The target is a RidA family protein from Streptomyces flavofungini. The site is a mostly helical surface where hydrophobic side chains lie among charged and polar ones.

Target sequence: MTGDIRRVSSGGPWEESIGYSRAVALPSGLVLVSGCTSVVDGAIDAGTPYQQTLNAFQVAFDALKKVGLGPEHVVRTRMYLTHARDVEDVGRAHKELFDAVRPAASMLIVSGFIDPSLVVEVEVEAYAPPGAGDGA

Starting binder, a nanobody: QVQLQESGGGLVQPGGSLRLSCAASGSISKIVSMGWYRQTPGNQRELVATIILERYPIYADSLKGRFTISRENAENTVYLQMNSLKPEDTAIYYCKYIIFRRGGGSNDYWGQGTQVTVSS

Predicted complex (target, then binder):
Amino acid sequence: MTGDIRRVSSGGPWEESIGYSRAVALPSGLVLVSGCTSVVDGAIDAGTPYQQTLNAFQVAFDALKKVGLGPEHVVRTRMYLTHARDVEDVGRAHKELFDAVRPAASMLIVSGFIDPSLVVEVEVEAYAPPGAGDGA
Amino acid sequence: QVQLQESGGGLVQPGGSLRLSCAASGSISKIVSMGWYRQTPGNQRELVATIILERYPIYADSLKGRFTISRENAENTVYLQMNSLKPEDTAIYYCKYIIFRRGGGSNDYWGQGTQVTVSS
Repeated sequence: MTGDIRRVSSGGPWEESIGYSRAVALPSGLVLVSGCTSVVDGAIDAGTPYQQTLNAFQVAFDALKKVGLGPEHVVRTRMYLTHARDVEDVGRAHKELFDAVRPAASMLIVSGFIDPSLVVEVEVEAYAPPGAGDGA
Repeated sequence: QVQLQESGGGLVQPGGSLRLSCAASGSISKIVSMGWYRQTPGNQRELVATIILERYPIYADSLKGRFTISRENAENTVYLQMNSLKPEDTAIYYCKYIIFRRGGGSNDYWGQGTQVTVSS
């Protein structure tokens, strides 16, 4: 195997200014998705913690789709919250999205994000062994 | 108020096909997921397939390849195409929607169930 690492861009301004990829896919089948926040059509959508969580995971799933994966391939989630009071809303969104998948998950409280209107950020790691998409 | 209407069940021979449908009506805001579960007597409901956020299908591992979930964009309707049916697919099939609502209460909505029977 040539071992090429694939780097996925979403065209965001932070990718260029900080030097990161939206997602990185390894030849082994591991895919790492950078932290996602509630961005809809290029703009922050500062709804409730529940809504921000749904939007943030949507961004992550769209990145996975670019490498041929989806929510069923997610093996790890991390949820970073600015306020402990939001755990129930964020947890409900996570359950609604992942109850059929049951990834390893962490929920942590952090001091904040780049934009103060954001109250949650999520990370995902996904995995499909080489050739899993060829299961025909 | 959300109401679910299921259809398409019935009796079929092994190797046959059925297509289930489930339409949601009423006050529909944001659909988080739409899909299908099934249940045999004495057992818990188990996932068959669901569509997350209107475009990401997930299937139970054992059913992948035989069943296909799809949705109708113009209507709040989810379909389950079941091919190559086997006697072990005999069950009551329930549609389930998760629909976001402002305020409290459950986001889960279940259909009444439709019987699928596969017998030689």

Numbering runs sequentially along each chain rather than by an antibody scheme, and CDR1 to CDR3 are the nanobody's binding loops. Each trial makes swaps in the template, the best binder so far. All structures and binding changes are computed predictions, unconfirmed by measurement.

## Trial 1

Q: Should isoleucine in place of Leu53, with asparagine in place of Ile58, be considered a gain-of-binding variant?

A: No, predicted binding drops sharply. In the template's CDR2, Leu53 rests against target Gln58, Phe61 and Leu97, while Ile58 only grazes the site. The variant cannot be placed reliably, and either swap could be responsible.

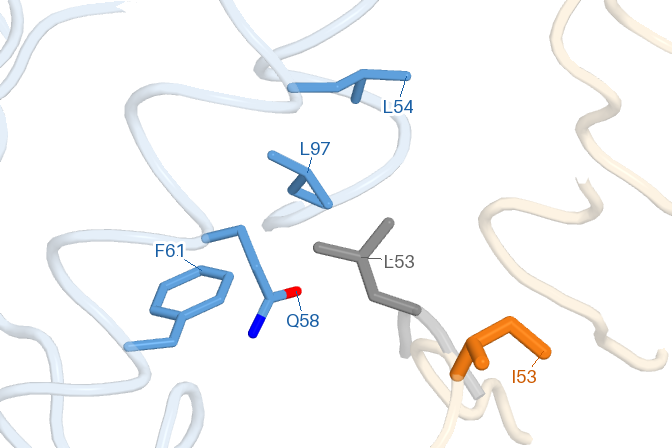
Isoleucine (new, orange) in place of Leu53 (old, gray), with target Gln58, Phe61 and Leu97 (blue). The close-ups each come from a single predicted structure, whose polar contacts are dashed; a bond that most other predictions lack is treated as absent in the text.

## Trial 2

Q: Do valine in place of Ile52 and phenylalanine in place of Tyr56 reduce the binder's hold?

A: No, the predicted hold becomes firmer, and this becomes the template. In CDR2, Val52 still meets target Leu97. Phe56 gives up hydrogen bonds to target Gln58 and Asp62 but lies against target Phe61, Asp62 and Pro71, and binder Ile58 settles onto that proline. Nonpolar packing may matter more here than the hydroxyl.

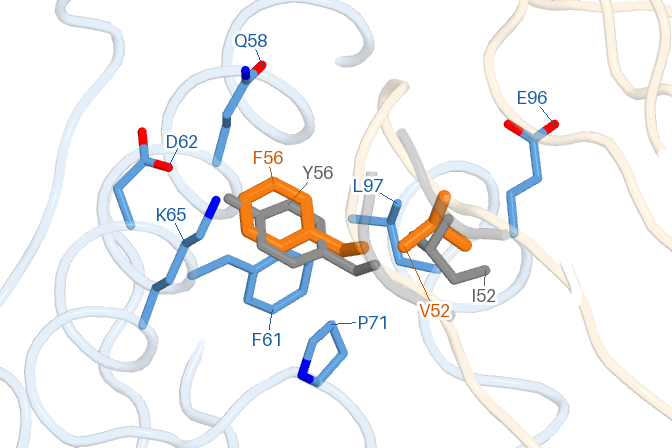
Phenylalanine in place of Tyr56 and valine in place of Ile52, with target Phe61, Pro71 and Leu97.

## Trial 3

Q: What verdict would you give leucine in place of Val32 with glutamine in place of Gly105?

A: Unfavourable; predicted binding goes far down. Val32 in CDR1 touches target Leu54, and Gly105 in CDR3 skims target Tyr50 and Arg92. Both swaps add bulk, so crowding is plausible, but no dependable structure emerges.

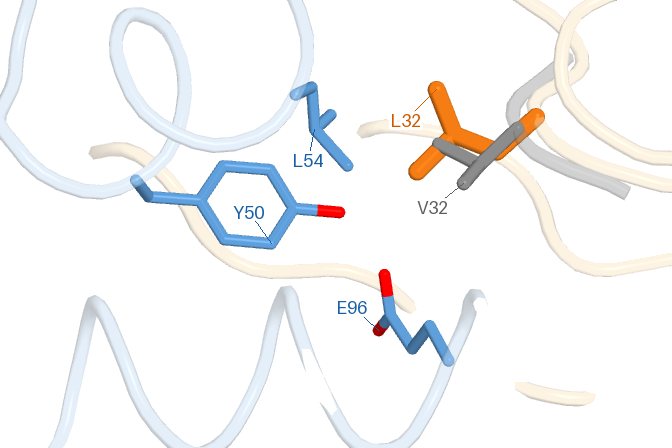
Leucine in place of Val32, with target Tyr50, Leu54 and Glu96.

## Trial 4

Q: How does predicted affinity change with isoleucine in place of Val52 and aspartate in place of Arg55?

A: It holds about steady, and the template stays. In CDR2, Asp55 forfeits the salt bridge to target Asp62 but removes a positive charge near target Lys65. Binder Ile52 adds target Phe61 and Pro71 to its contacts, while binder Leu47 and Ile58 lose packing. These changes may cancel.

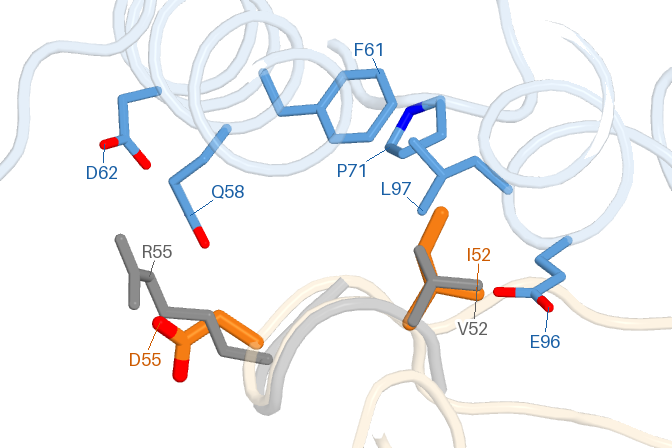
Isoleucine in place of Val52 and aspartate in place of Arg55, with target Phe61, Asp62 and Pro71.

## Trial 5

Q: In the model, do threonine in place of Phe100 and aspartate in place of Gly105 tighten or loosen the complex?

A: They tighten the modelled complex, and both CDR3 swaps are kept. Thr100 retains contact with target Tyr50 but not Gln51. Binder Asp105 only brushes target Arg92, yet the neighbouring Gly104 backbone gains a hydrogen bond to it. Binder Asp108 no longer sits near the like-charged target Glu96. These gains may outweigh binder Ser106's lost hydrogen bond to target Tyr50.

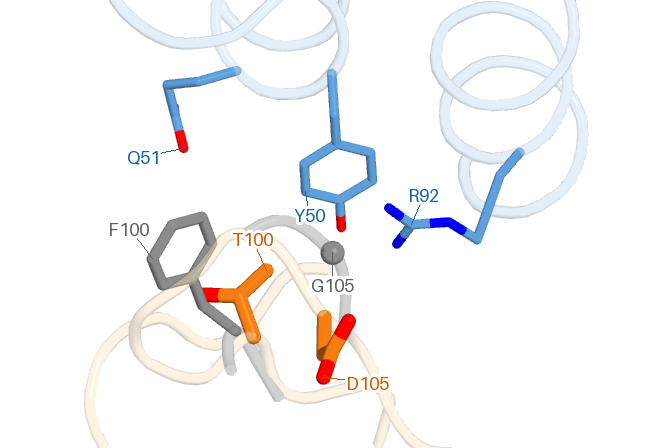
Threonine in place of Phe100 and aspartate in place of Gly105, with target Tyr50, Gln51 and Arg92.

## Trial 6

Q: Is phenylalanine in place of Val32, with isoleucine in place of Leu53, a gain-of-binding variant?

A: No, it loses much of its predicted binding. The original side chains cover target Leu54, Gln58, Phe61 and Leu97, and the variant finds no convincing fit. Both positions figure in earlier losses, hinting that shape matters as well as hydrophobicity.

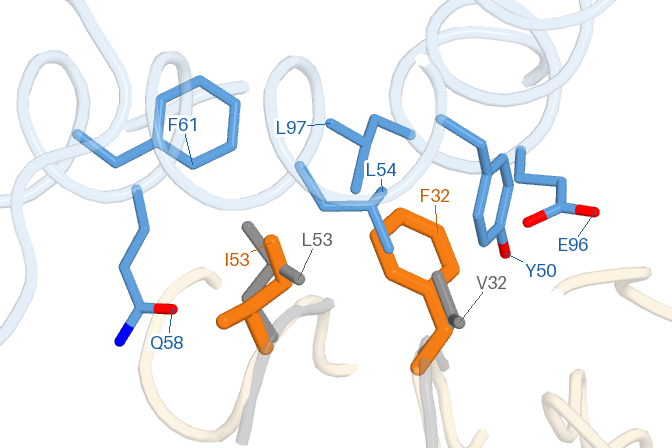
Isoleucine in place of Leu53 and phenylalanine in place of Val32, overlaid on the template's pose, with target Leu54 and Phe61.

## Trial 7

Q: Do phenylalanine in place of Ile58 and arginine in place of Tyr59 reduce the binder's hold?

A: Yes, the predicted hold is greatly reduced. In CDR2, Ile58 nestles among target Pro71, Glu72 and Val101, and the backbone of binder Tyr59 hydrogen-bonds to that glutamate. A ring at position 58 may not fit, though the variant's placement is uncertain.

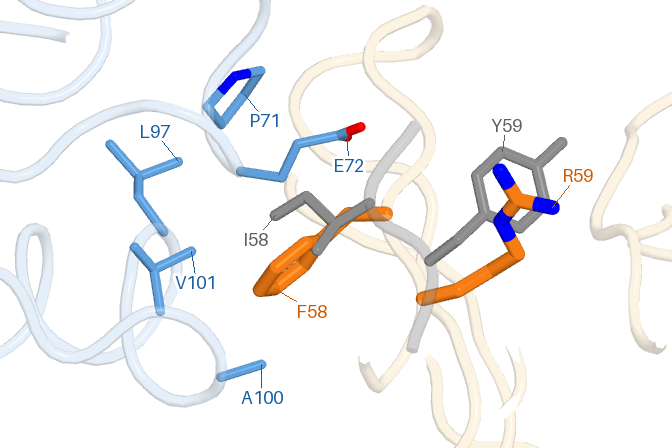
Phenylalanine in place of Ile58 and arginine in place of Tyr59, with target Pro71, Glu72 and Val101.

## Trial 8

Q: What verdict would you give leucine in place of Arg55 with methionine in place of Gly104?

A: Unfavourable; predicted binding falls steeply. Binder Leu55 cannot form the salt bridge to target Asp62. In CDR3, Met104 trades the backbone hydrogen bond to target Arg92 for contact with target Thr48 and Gln51. Binder Ile58 and Tyr59 also release target Glu72, so the new packing seems poor compensation.

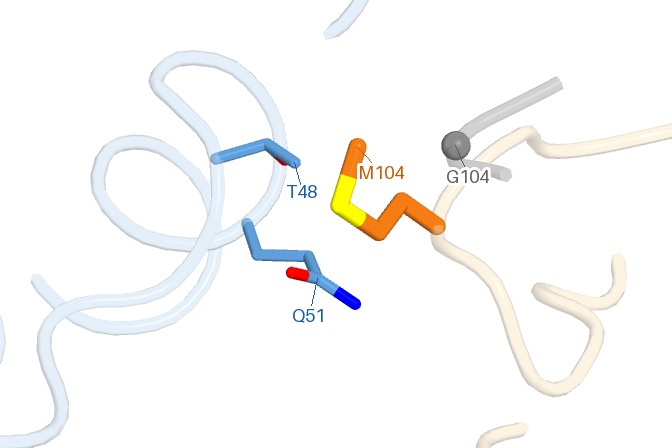
Methionine in place of Gly104, with target Thr48 and Gln51.

## Trial 9

Q: How does predicted affinity change with tryptophan in place of Ile58 and tyrosine in place of Ile98?

A: It falls a long way. Binder Ile58 fits beside target Pro71 and Val101, and Ile98 in CDR3 leans on target Glu96. Large rings may overfill these spots, but there is no trustworthy pose to inspect.

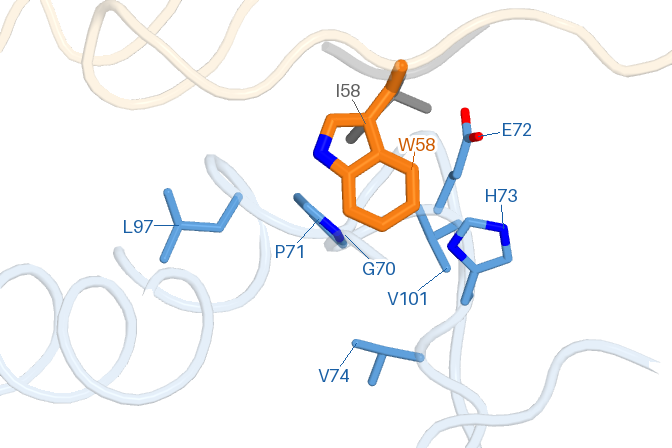
Tryptophan in place of Ile58, overlaid on the template's pose, with target Pro71, Glu72 and Val101.

## Trial 10

Q: Do tyrosine in place of Phe56 and threonine in place of Ile98 tighten or loosen the modelled complex?

A: They loosen it in the model. Binder Tyr56 regains hydrogen bonds to target Gln58 and Asp62, and binder Thr98 still touches target Glu96, but binder Tyr59 loses its backbone bond to target Glu72. Added hydrogen bonds need not help, perhaps because polar groups must first shed water.

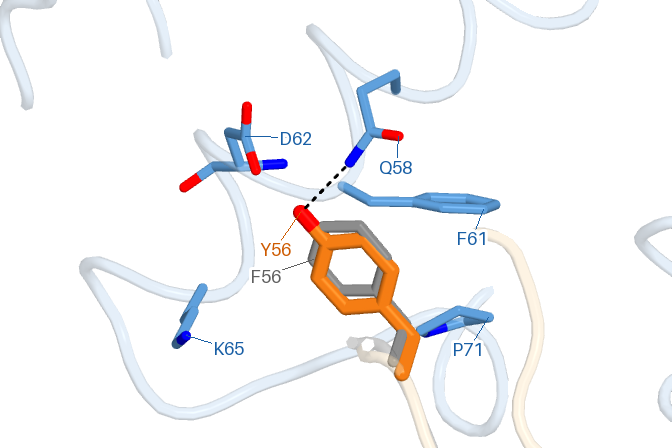
Tyrosine in place of Phe56, with target Gln58, Phe61 and Asp62.

## Trial 11

Q: Should tyrosine in place of both Ile58 and Ile98 be considered a gain-of-binding variant?

A: No, the predicted loss is large. The isoleucines meet target Pro71, Glu72, Val101 and Glu96, whereas the tyrosines cannot be positioned with confidence. Again, at least one position seems to resist aromatic bulk.

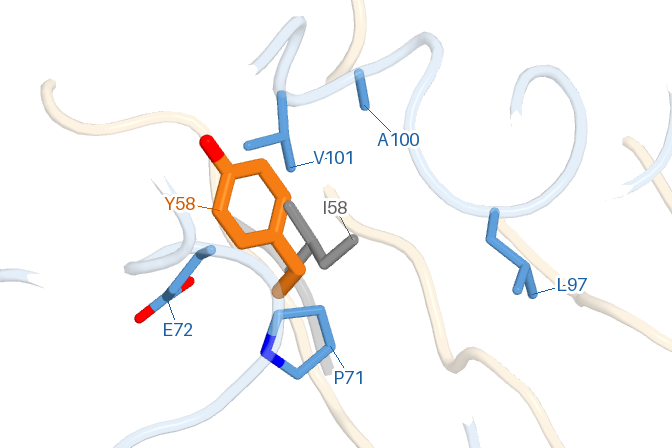
Tyrosine in place of Ile58, overlaid on the template's pose, with target Pro71, Glu72 and Val101.

## Trial 12

Q: Do leucine in place of Ile98 and lysine in place of Ser106 reduce the binder's hold?

A: Yes, the predicted hold is much weaker. In CDR3, Ser106 hydrogen-bonds to target Arg92 and Glu96, and binder Ile98 rests on that glutamate. The variant's arrangement is unresolved; lysine may be too long, or repelled by the arginine.

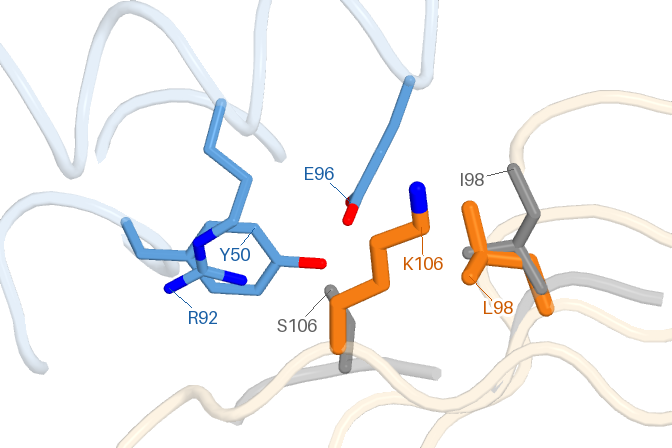
Lysine in place of Ser106 and leucine in place of Ile98, with target Arg92 and Glu96.

## Trial 13

Q: What verdict would you give serine in place of Lys30 with leucine in place of Phe56?

A: Unfavourable; predicted binding goes down sharply. Lys30 in CDR1 hardly reaches target Gln51 and Asn55, whereas binder Phe56 lies against target Phe61, Asp62, Lys65 and Pro71. Losing the ring is the likelier cause, although no reliable structure confirms it.

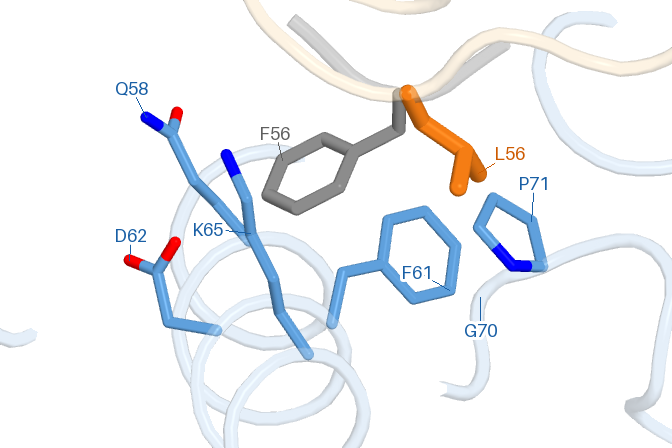
Leucine in place of Phe56, overlaid on the template's pose, with target Phe61 and Pro71.

## Trial 14

Q: How does predicted affinity change with isoleucine in place of Arg55 and arginine in place of Ser106?

A: It falls heavily. The swaps replace the binder's polar partners for target Asp62, Arg92 and Glu96, leaving no credible pose. Since trial 4 tolerates losing Arg55, that salt bridge alone is unlikely to explain the fall.

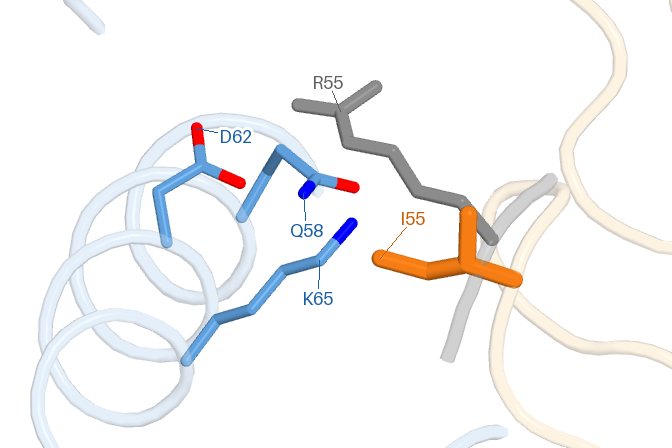
Isoleucine in place of Arg55, with target Gln58, Asp62 and Lys65.

## Trial 15

Q: Do phenylalanine in place of Tyr59 and leucine in place of Ile98 tighten or loosen the modelled complex?

A: The modelled complex loosens greatly. Binder Phe59 lacks the backbone hydrogen bond to target Glu72, and the binder's framework Leu47 leaves target Ala100. Binder Leu98 still meets target Glu96. These modest changes do not fully explain so large a loss.

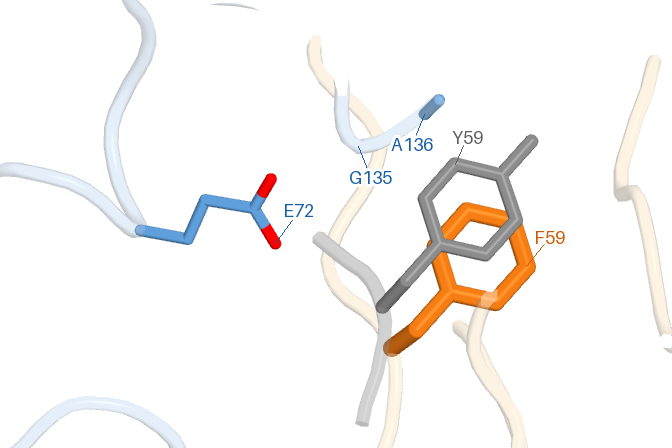
Phenylalanine in place of Tyr59, with target Glu72.

## Trial 16

Q: Is alanine in place of Gly104, with asparagine in place of Ser106, a gain-of-binding variant?

A: No, it loses predicted binding. The original pair's hydrogen bonds to target Arg92 and Glu96 disappear, and neither replacement makes lasting contact. This stretch of CDR3 may need glycine's flexibility, serine's compact hydroxyl, or both.

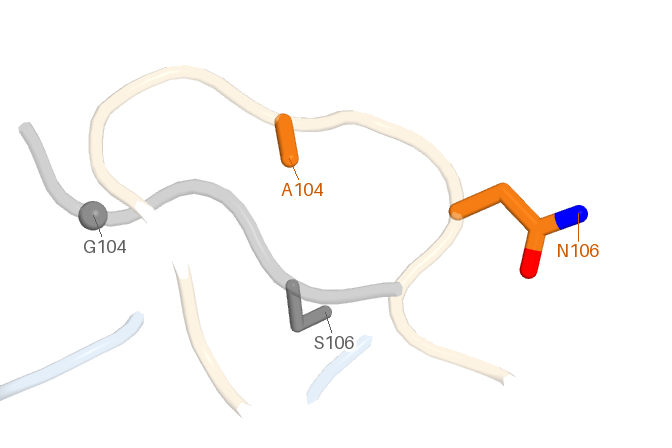
Asparagine in place of Ser106 and alanine in place of Gly104, with the template overlaid on the new pose and no target residue close enough to draw.

## Trial 17

Q: Do arginine in place of Tyr59 and leucine in place of Ile99 reduce the binder's hold?

A: No, the predicted hold becomes firmer, and both swaps enter the template. Binder Arg59 keeps the backbone hydrogen bond to target Glu72 and adds a salt bridge to it. Position 99 in CDR3 makes no lasting contact either way, so the charge pair is the likelier, though untested, cause. This also points to phenylalanine at binder position 58 as the trouble in trial 7.

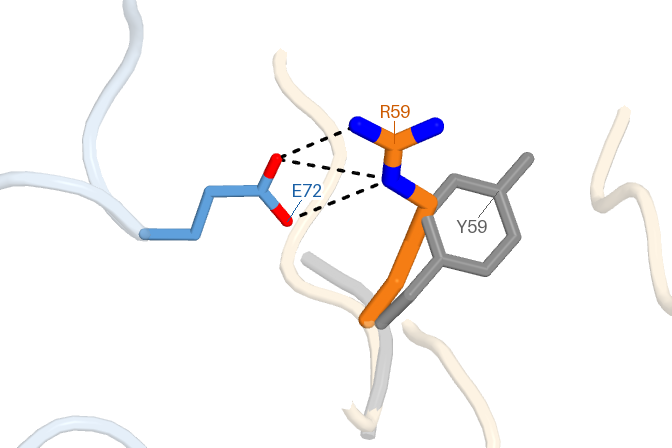
Arginine in place of Tyr59, with target Glu72.

## Trial 18

Q: What verdict would you give lysine in place of Ile58 with methionine in place of Ser106?

A: Unfavourable; predicted binding goes far down. Lysine brings charge to a position facing target Pro71 and Val101, while methionine lacks serine's hydroxyl for target Arg92 and Glu96. Either could hurt, and the model cannot settle on a placement.

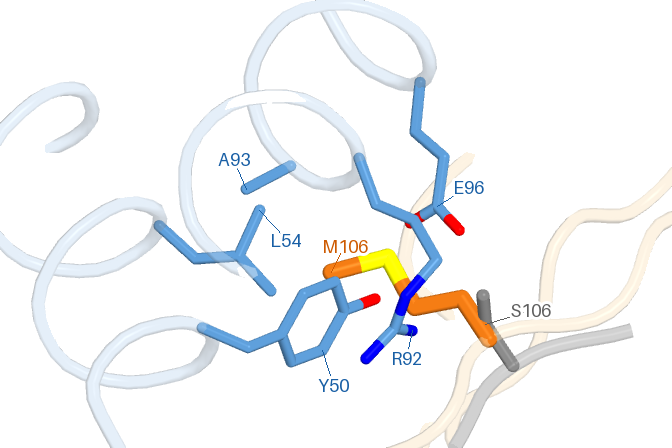
Methionine in place of Ser106, overlaid on the template's pose, with target Arg92 and Glu96.

## The final design

The best design comes from trial 17: QVQLQESGGGLVQPGGSLRLSCAASGSISKIVSMGWYRQTPGNQRELVATIVLERFPIRADSLKGRFTISRENAENTVYLQMNSLKPEDTAIYYCKYILTRRGGDSNDYWGQGTQVTVSS

It carries Val52, Phe56, Arg59, Leu99, Thr100 and Asp105. It is predicted to bind far better than the starting nanobody, with a confidently modelled interface.

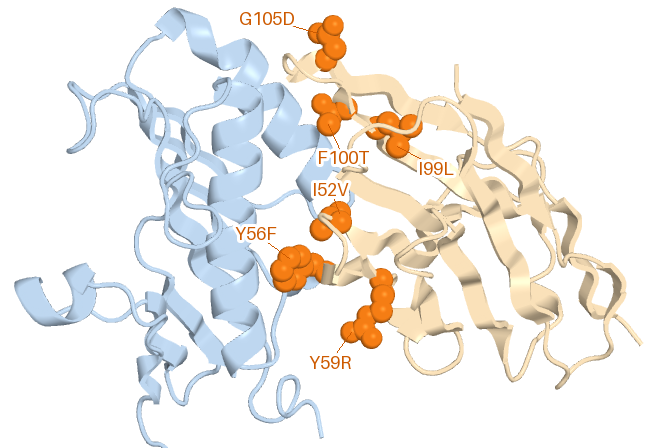
The final complex, with the target pale blue, the binder pale orange and side chains changed from the start as orange spheres.

## What this target wants

The predictions favour a closely fitted hydrophobic CDR2, with Val52, Leu53, Phe56 and Ile58 covering target Phe61, Pro71, Leu97 and Val101. Binder Val32, Leu47, Ile98 and Thr100 extend the packing to target Leu54, Ala100, Glu96 and Tyr50, respectively.

Around this core they favour complementary charge: binder Arg59 and framework Lys64 pair with target Glu72, and the apparently less essential binder Arg55 pairs with target Asp62. In CDR3, small residues, Gly104 and Ser106, together supply hydrogen bonds to target Arg92 and Glu96.

Because every swap comes paired with another, single-position lessons remain inferences. Still, the predictions disfavour binders with larger residues at 32, 104 or 106, isoleucine at 53, hydrophobic residues at 55, leucine or tyrosine at 56, rings or polar side chains at 58, and leucine, threonine or tyrosine at 98.